The target was purine catabolism protein PucB, from Jannaschia.

Target sequence: MRDLPAILILAAGDSRRMRGGDKLLEPVDGTPLILRAVRAATAASPEVIVALPPNSPRRCWLGDVSARIVEVPERAMSASIRRGVENCRANALMIHLADMPEIEAADLEALAQAWTETDTPILQATTEDGKRGQPVIFARSLFEDLFELEGDMGARPLIARHPVAHHVLPGQRATTDLDTPEDWAEWRRRTGRLS

Starting minibinder: SESEKAKKELKELTEQLLKKADELGKKGPKGDKEGYYKELRAYRSNVVKIIYQMYLKAAALGDQELVKMIDKSRAAIFAAIRKLFAALEQ

Predicted complex (target, then binder):
């Protein structure tokens, strides 16, 4: 049976499409999205790594969490992934995007537990109707391939080339991310979740 | 003790790996960027394996001081590795 993965929170992306705001500081029920994501991760794994830009205002919200912050000056998602791999002590790495507001501690716990019971090099979250999404867990055997990623596609090319186990998460949470003020407004209206 | 032996081993490995990074930097691509890039990737892969084995040893010993020492060594070695790759991309 495999050990639990470390969790890498990708939080180094900019918020250009928010047109003046920072999407990871948008509150969900009074708590900034990034803090919610990191708290969920620390509940699910003893090893959490958060990739932030240098001098990020996001950092001030993370003073009391049990997570290691790594600064990533490059904007490409691949650079954040490489920094997570460098810092990973565990035999596997879950990559989790901080801008997915519906992913909760129980979801990350379920994915991590499912990982201990599978023998594939990749475990990927899916929606209830089978859409492939995130988070995704990678065995250490793929860490060199993660180092070779380029640009902003994340790990998608790697996932396409290897055996993948899937784990169903409730609803559409595995594919729900928020990028614009309009996305946030619609999401709050649909879900009833407050500022 | 087994913890002190592991700490000594870590110090020796760190010194060797940093020396190797310095040697790779001085060598450079010498007109074979693709071959040099492969050499850098092999070195990085070896570092990842060695560091992981040290974490396994620290876990088996229950030695949190060793974990922190490995963290510091990893940070130093990967800083050197990033410098090597950055120089190649110029």
């Amino acid at each position: 049976m495999r050990d639990l993965p470390a969790i890498l929170i990708l939080a180094a992306g900019d918020s250009r499409r928010m047109r003046g705001g920072d999407k990871l500081l948008e509150p969900v029920d009074g708590t900034p999205l990034i803090l919610r994501a990191v708290r969920a991760a620390t509940a699910a794994s003893p090893e959490v790594i958060v990739a932030l830009p240098p001098n990020s205002p996001r950092r001030c919200w993370l003073g009391d969490v049990s997570a290691r912050i790594v600064e990533v000056p490059e904007r490409a998602m691949s650079a954040s992934i490489r920094r997570g791999v460098e810092n990973c002590r565990a035999n596997a790495l879950m990559i989790h995007l901080a801008d997915m507001p519906e992913i909760e501690a129980a979801d990350l716990e379920a994915l991590a537990q499912a990982w201990t019971e599978t023998d594939t090099p990749i475990l990927q979250a899916t929606t209830e109707d089978g859409k492939r999404g995130q988070p995704v867990i990678f065995a250490r055997s793929l860490f060199e391939d993660l180092f070779e990623l380029e640009g902003d596609m994340g790990a998608r090319p790697l996932i396409a080339r290897h055996p993948v186990a899937h784990h169903v998460l409730p609803g559409q949470r595995a594919t729900t991310d928020l990028d614009t003020p309009e996305d946030w407004a619609e999401w709050r209206r649909r879900t009833g979740r407050l500022s | 003790s087994e913890s002190e032996k592991a700490k000594k081993e870590l110090k020796e490995l760190t010194e060797q790996l940093l020396k190797k990074a310095d040697e790779l930097g001085k060598k450079g691509p010498k007109g074979d960027k693709e071959g040099y890039y492969k050499e850098l990737r092999a070195y990085r892969s070896n570092v990842v394996k060695i560091i992981y084995q040290m974490y396994l040893k620290a876990a088996a010993l229950g030695d949190q001081e060793l974990v922190k020492m490995i963290d510091k060594s990893r940070a130093a070695i990967f800083a050197a590795i990033r410098k090597l790759f950055a120089a190649l991309e110029q």

All structures and shifts in binding described here were computed, and none was checked by measurement.

The first variant put isoleucine in place of Tyr52, in helix 2 of the binder. Its predicted status: affinity diminished versus the starting design, which remained the current lead. The tyrosine had hydrogen-bonded to target Asn91 and rested against both that residue and Arg140. With isoleucine, the binder could not be placed reliably, perhaps because a short, branched side chain lacked the ring's reach.

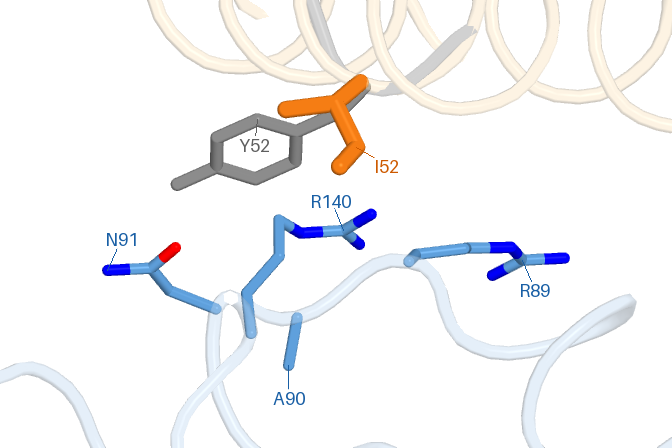
Isoleucine (orange) in place of binder Tyr52 (gray), overlaid on the earlier pose, with target Arg89, Ala90, Asn91 and Arg140 in blue. Dashes in these pictures mark polar contacts in a single prediction; the text goes by what most predictions agree on, which may be fewer bonds.

Methionine in place of Arg74, in the binder's helix 3, was expected to weaken binding. The arginine had lain against target Asn87 and hydrogen-bonded to it, though close to the like charge of target Arg68. Methionine gave no dependable pose, suggesting that the polar contact was worth more than relief from the repulsion. Arg74 stayed.

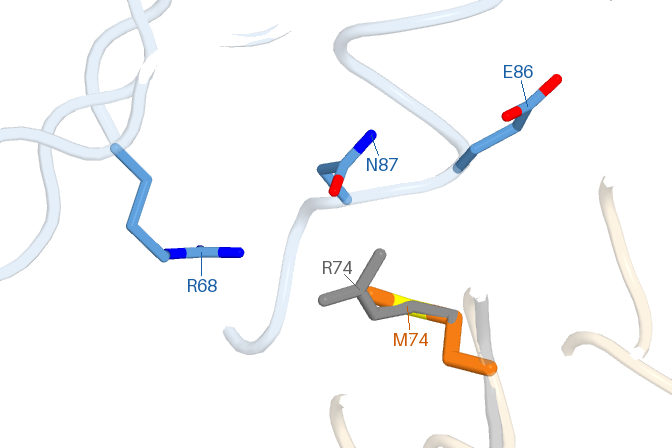
Methionine in place of binder Arg74, overlaid on the earlier pose beside target Arg68, Glu86 and Asn87.

Taken alone, glutamate in place of Lys49, in helix 2, was predicted to make the binder hold the target far more tightly. The lysine had made no lasting contact, whereas glutamate formed a salt bridge with target Arg140. Binder Arg41 also gained a salt bridge to target Glu144. Reversing the charge probably turned an unfavorable neighbor into a partner and helped seat the helix. This variant became the current lead.

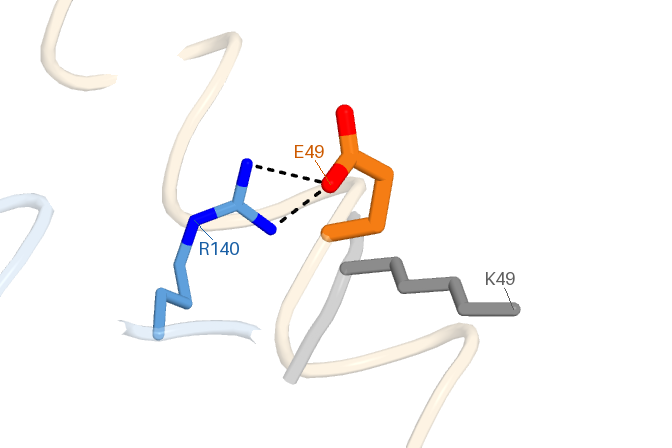
Glutamate in place of binder Lys49, with target Arg140.

The variant with lysine in place of Ser45, in helix 2, honestly looked like an improvement in predicted binding. Both side chains only grazed target Glu144, so the contacts did not explain the gain, although a positive charge near that acid may have helped from a distance. The change was carried forward alongside Glu49.

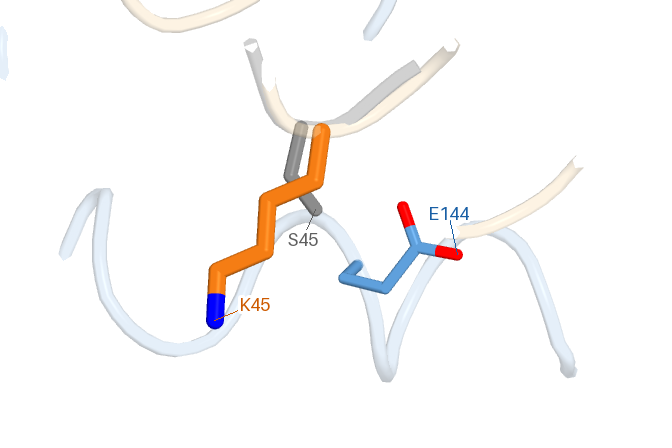
Lysine in place of binder Ser45, with target Glu144.

When introduced into helix 3, arginine in place of Phe78 severely impaired modelled binding. The phenylalanine had nestled against target Glu86 and Phe147, and without it no convincing pose emerged. Arginine could in principle have paired with Glu86, but a flexible, charged side chain seemed a poor substitute for a nonpolar ring beside Phe147. The change was dropped.

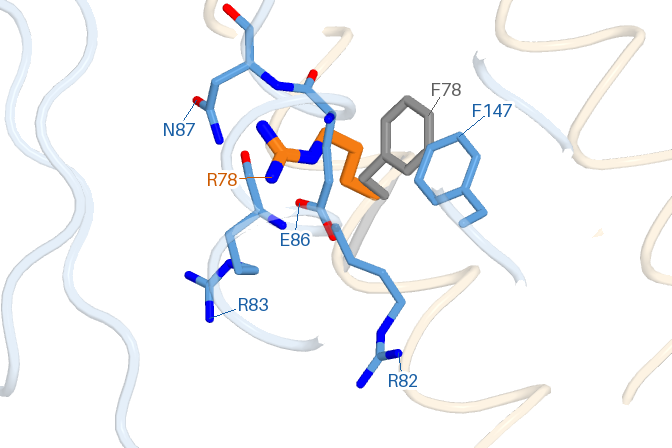
Arginine in place of binder Phe78, overlaid on the earlier pose among target Arg82, Arg83, Glu86, Asn87 and Phe147.

With asparagine in place of binder Tyr52, the predicted interaction was badly undermined. In the current lead, the tyrosine lay across target Ala90, Asn91 and Arg140. The variant docked differently, its asparagine hydrogen-bonding to the backbone of target Thr42 and Ser45 and to Ser66, while touching Pro46 and Ser66. These contacts apparently did not make up for the original arrangement, and tyrosine was kept.

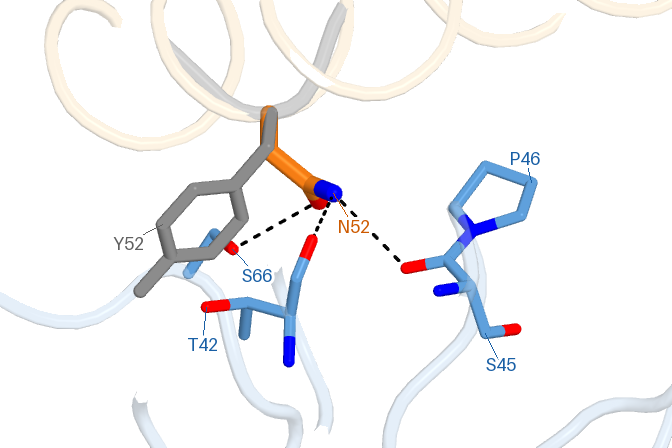
Asparagine in place of binder Tyr52, with the earlier binder overlaid on the variant's pose near target Thr42, Ser45, Pro46 and Ser66.

Next came glutamine in place of binder Tyr52. Its computed status: affinity greatly diminished versus the current lead, which stood. The ring's contacts with target Ala90, Asn91 and Arg140 gave way to an uncertain placement of the binder. Glutamine is longer than asparagine and can also hydrogen-bond, so the missing feature was more likely the broad aromatic surface.

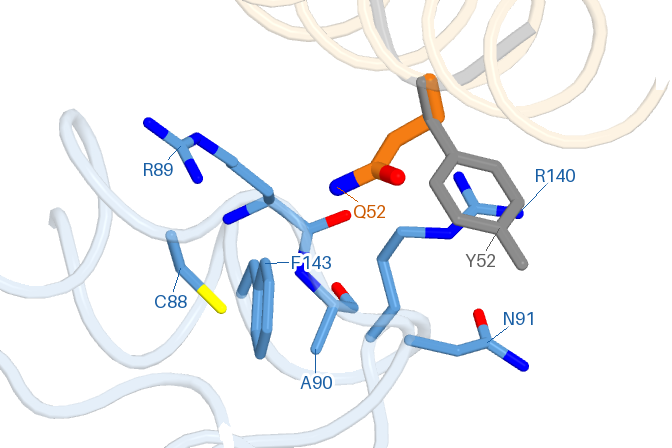
Glutamine in place of binder Tyr52, overlaid on the earlier pose near target Ala90, Asn91, Arg140 and Phe143.

Leucine in place of Arg44, in helix 2, was expected to weaken binding. The arginine had formed salt bridges with target Glu144 and Glu148 while leaning on Phe147. The variant adopted another pose, with leucine against target Pro57. Losing the charge pairs plausibly removed an anchor for the original site, and the change was set aside.

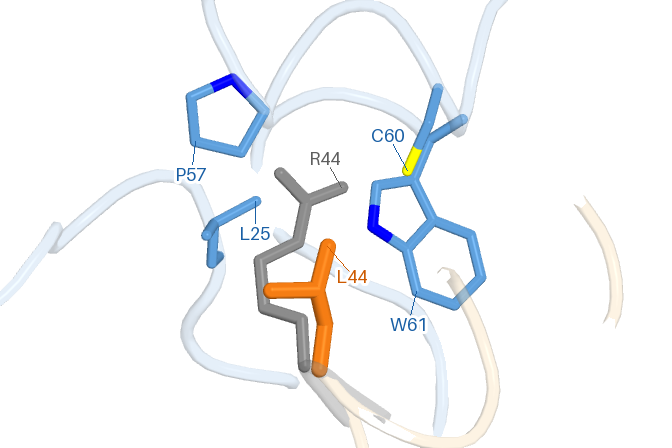
Leucine in place of binder Arg44, with the earlier binder overlaid on the variant's pose near target Leu25, Pro57, Cys60 and Trp61.

On its own, leucine in place of binder Phe78 gave a variant predicted to bind far less tightly than the current lead. Where the ring had met target Glu86 and Phe147, leucine supported no trustworthy pose. Hydrophobicity alone therefore seemed insufficient, and phenylalanine was retained.

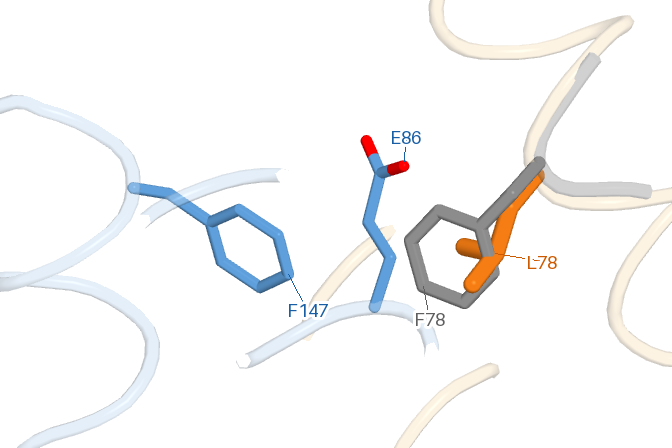
Leucine in place of binder Phe78, with target Glu86 and Phe147.

Lysine in place of Glu34, in helix 2, frankly looked like a wash in the predictions. Neither residue kept in touch with the target, which probably explained why even a charge reversal mattered so little. The current lead kept Glu34.

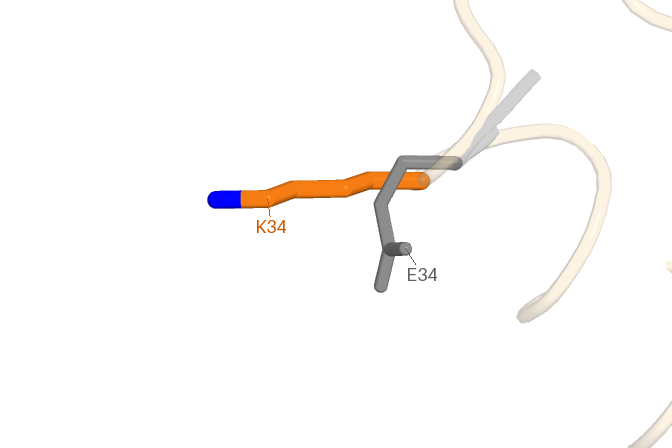
Lysine in place of binder Glu34, with no target residue near enough to draw.

When placed in the binder, isoleucine in place of Phe78 sharply impaired predicted binding and was not kept. The packing against target Glu86 and Phe147 was replaced by no well-defined arrangement. Like leucine, isoleucine is nonpolar but lacks a flat face, pointing again to a need for the ring's size or shape.

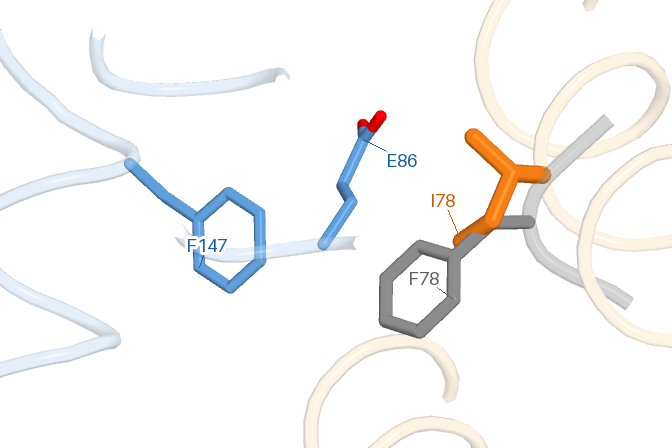
Isoleucine in place of binder Phe78, with target Glu86 and Phe147.

With tyrosine in place of Arg82, in the binder's helix 3, the modelled interaction was strongly undermined. The arginine had pressed against target Arg83 and Glu86, forming a salt bridge with the latter despite the former's like charge. Tyrosine held no persistent contact. The salt bridge and packing likely outweighed the repulsion, and the arginine stayed.

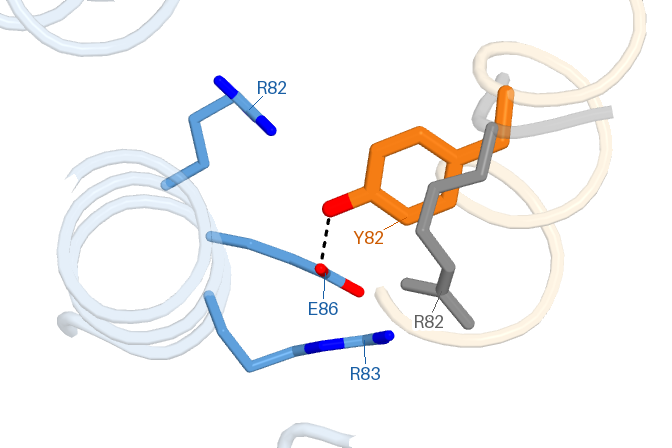
Tyrosine in place of binder Arg82, with the target's own Arg82, Arg83 and Glu86.

Another variant put arginine in place of binder Glu49. Its predicted status: affinity much diminished versus the current lead. The salt bridge to target Arg140 was reduced to a glancing touch, and binder Arg41 lost its bridge to target Glu144. This mirrored the earlier comparison with lysine and suggested that a positive charge suited this position poorly. Glu49 was retained.

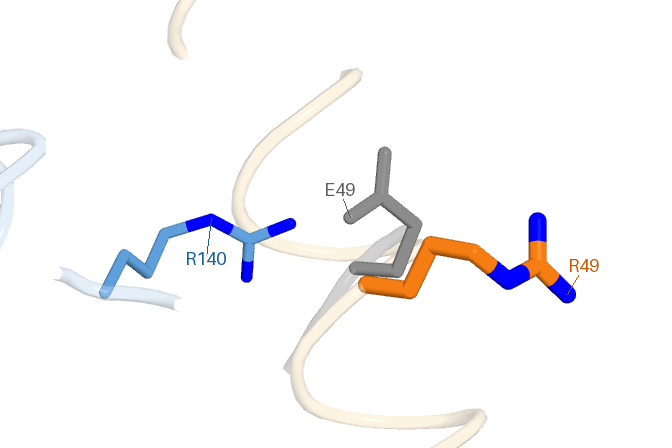
Arginine in place of binder Glu49, with target Arg140.

Aspartate in place of binder Phe78 was expected to weaken binding greatly. No reliable pose remained once the ring against target Glu86 and Phe147 was gone. A short acid presumably offered Phe147 little surface and may also have repelled Glu86. The current lead was unchanged.

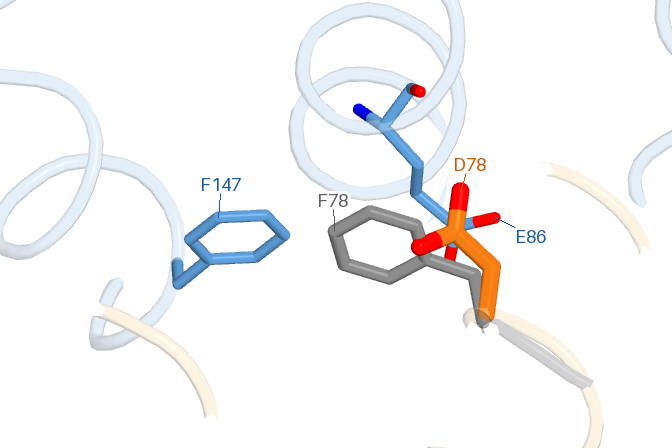
Aspartate in place of binder Phe78, overlaid on the earlier pose beside target Glu86 and Phe147.

Taken alone, histidine in place of Tyr37, in helix 2, gave a variant predicted to bind more tightly than the current lead. Tyrosine had both hydrogen-bonded to target Glu148 and rested against it, while histidine kept only the hydrogen bond. The smaller ring may have fitted more comfortably, but the contacts alone did not account for the gain. The change was kept.

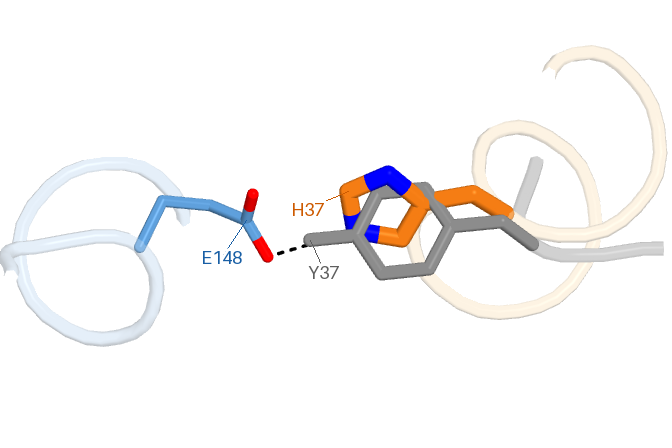
Histidine in place of binder Tyr37, with target Glu148.

The best design overall combined His37, Lys45 and Glu49. It was predicted to bind far better than the start, with a confidently modelled interface.

Final sequence: SESEKAKKELKELTEQLLKKADELGKKGPKGDKEGYHKELRAYRKNVVEIIYQMYLKAAALGDQELVKMIDKSRAAIFAAIRKLFAALEQ

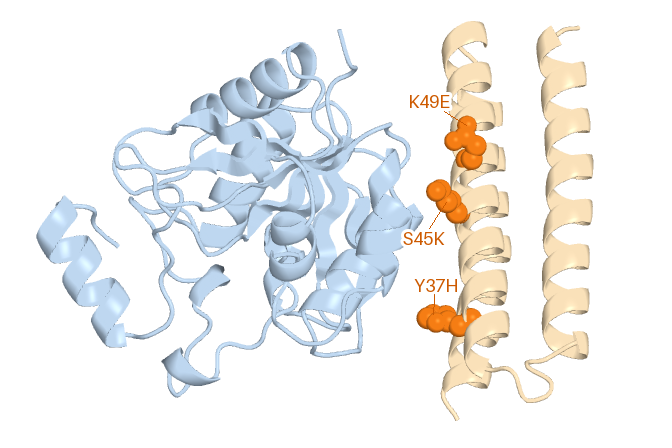
The whole final complex, with the target in pale blue, the binder in pale orange and the side chains that differ from the start as orange spheres.

Against this target, the predictions favored aromatic side chains at binder positions 78 and 52: phenylalanine against target Glu86 and Phe147, and tyrosine across target Ala90, Asn91 and Arg140. Every replacement tried at either position fared worse, although none was aromatic.

Around those rings, the predictions favored matched charges and hydrogen bonds. On helix 2, that meant an acid at 49 for target Arg140, arginine at 44 for target Glu144 and Glu148, histidine at 37 for target Glu148, and lysine at 45 near target Glu144. On helix 3, it meant arginine at 74 for target Asn87 and at 82 for target Glu86, even with like charges nearby. In the final model, binder Arg41 also bridged to target Glu144, Asp145 and Glu148, binder Val48 met target Arg140 and Phe147, and binder Tyr55, Val67 and Asp71 gathered around target Arg89, but these positions were never varied. The changes to avoid, by these predictions, were trading either ring for an aliphatic or polar side chain, putting a positive charge at 49, and giving up the arginines at 44, 74 or 82 for uncharged residues like those tried.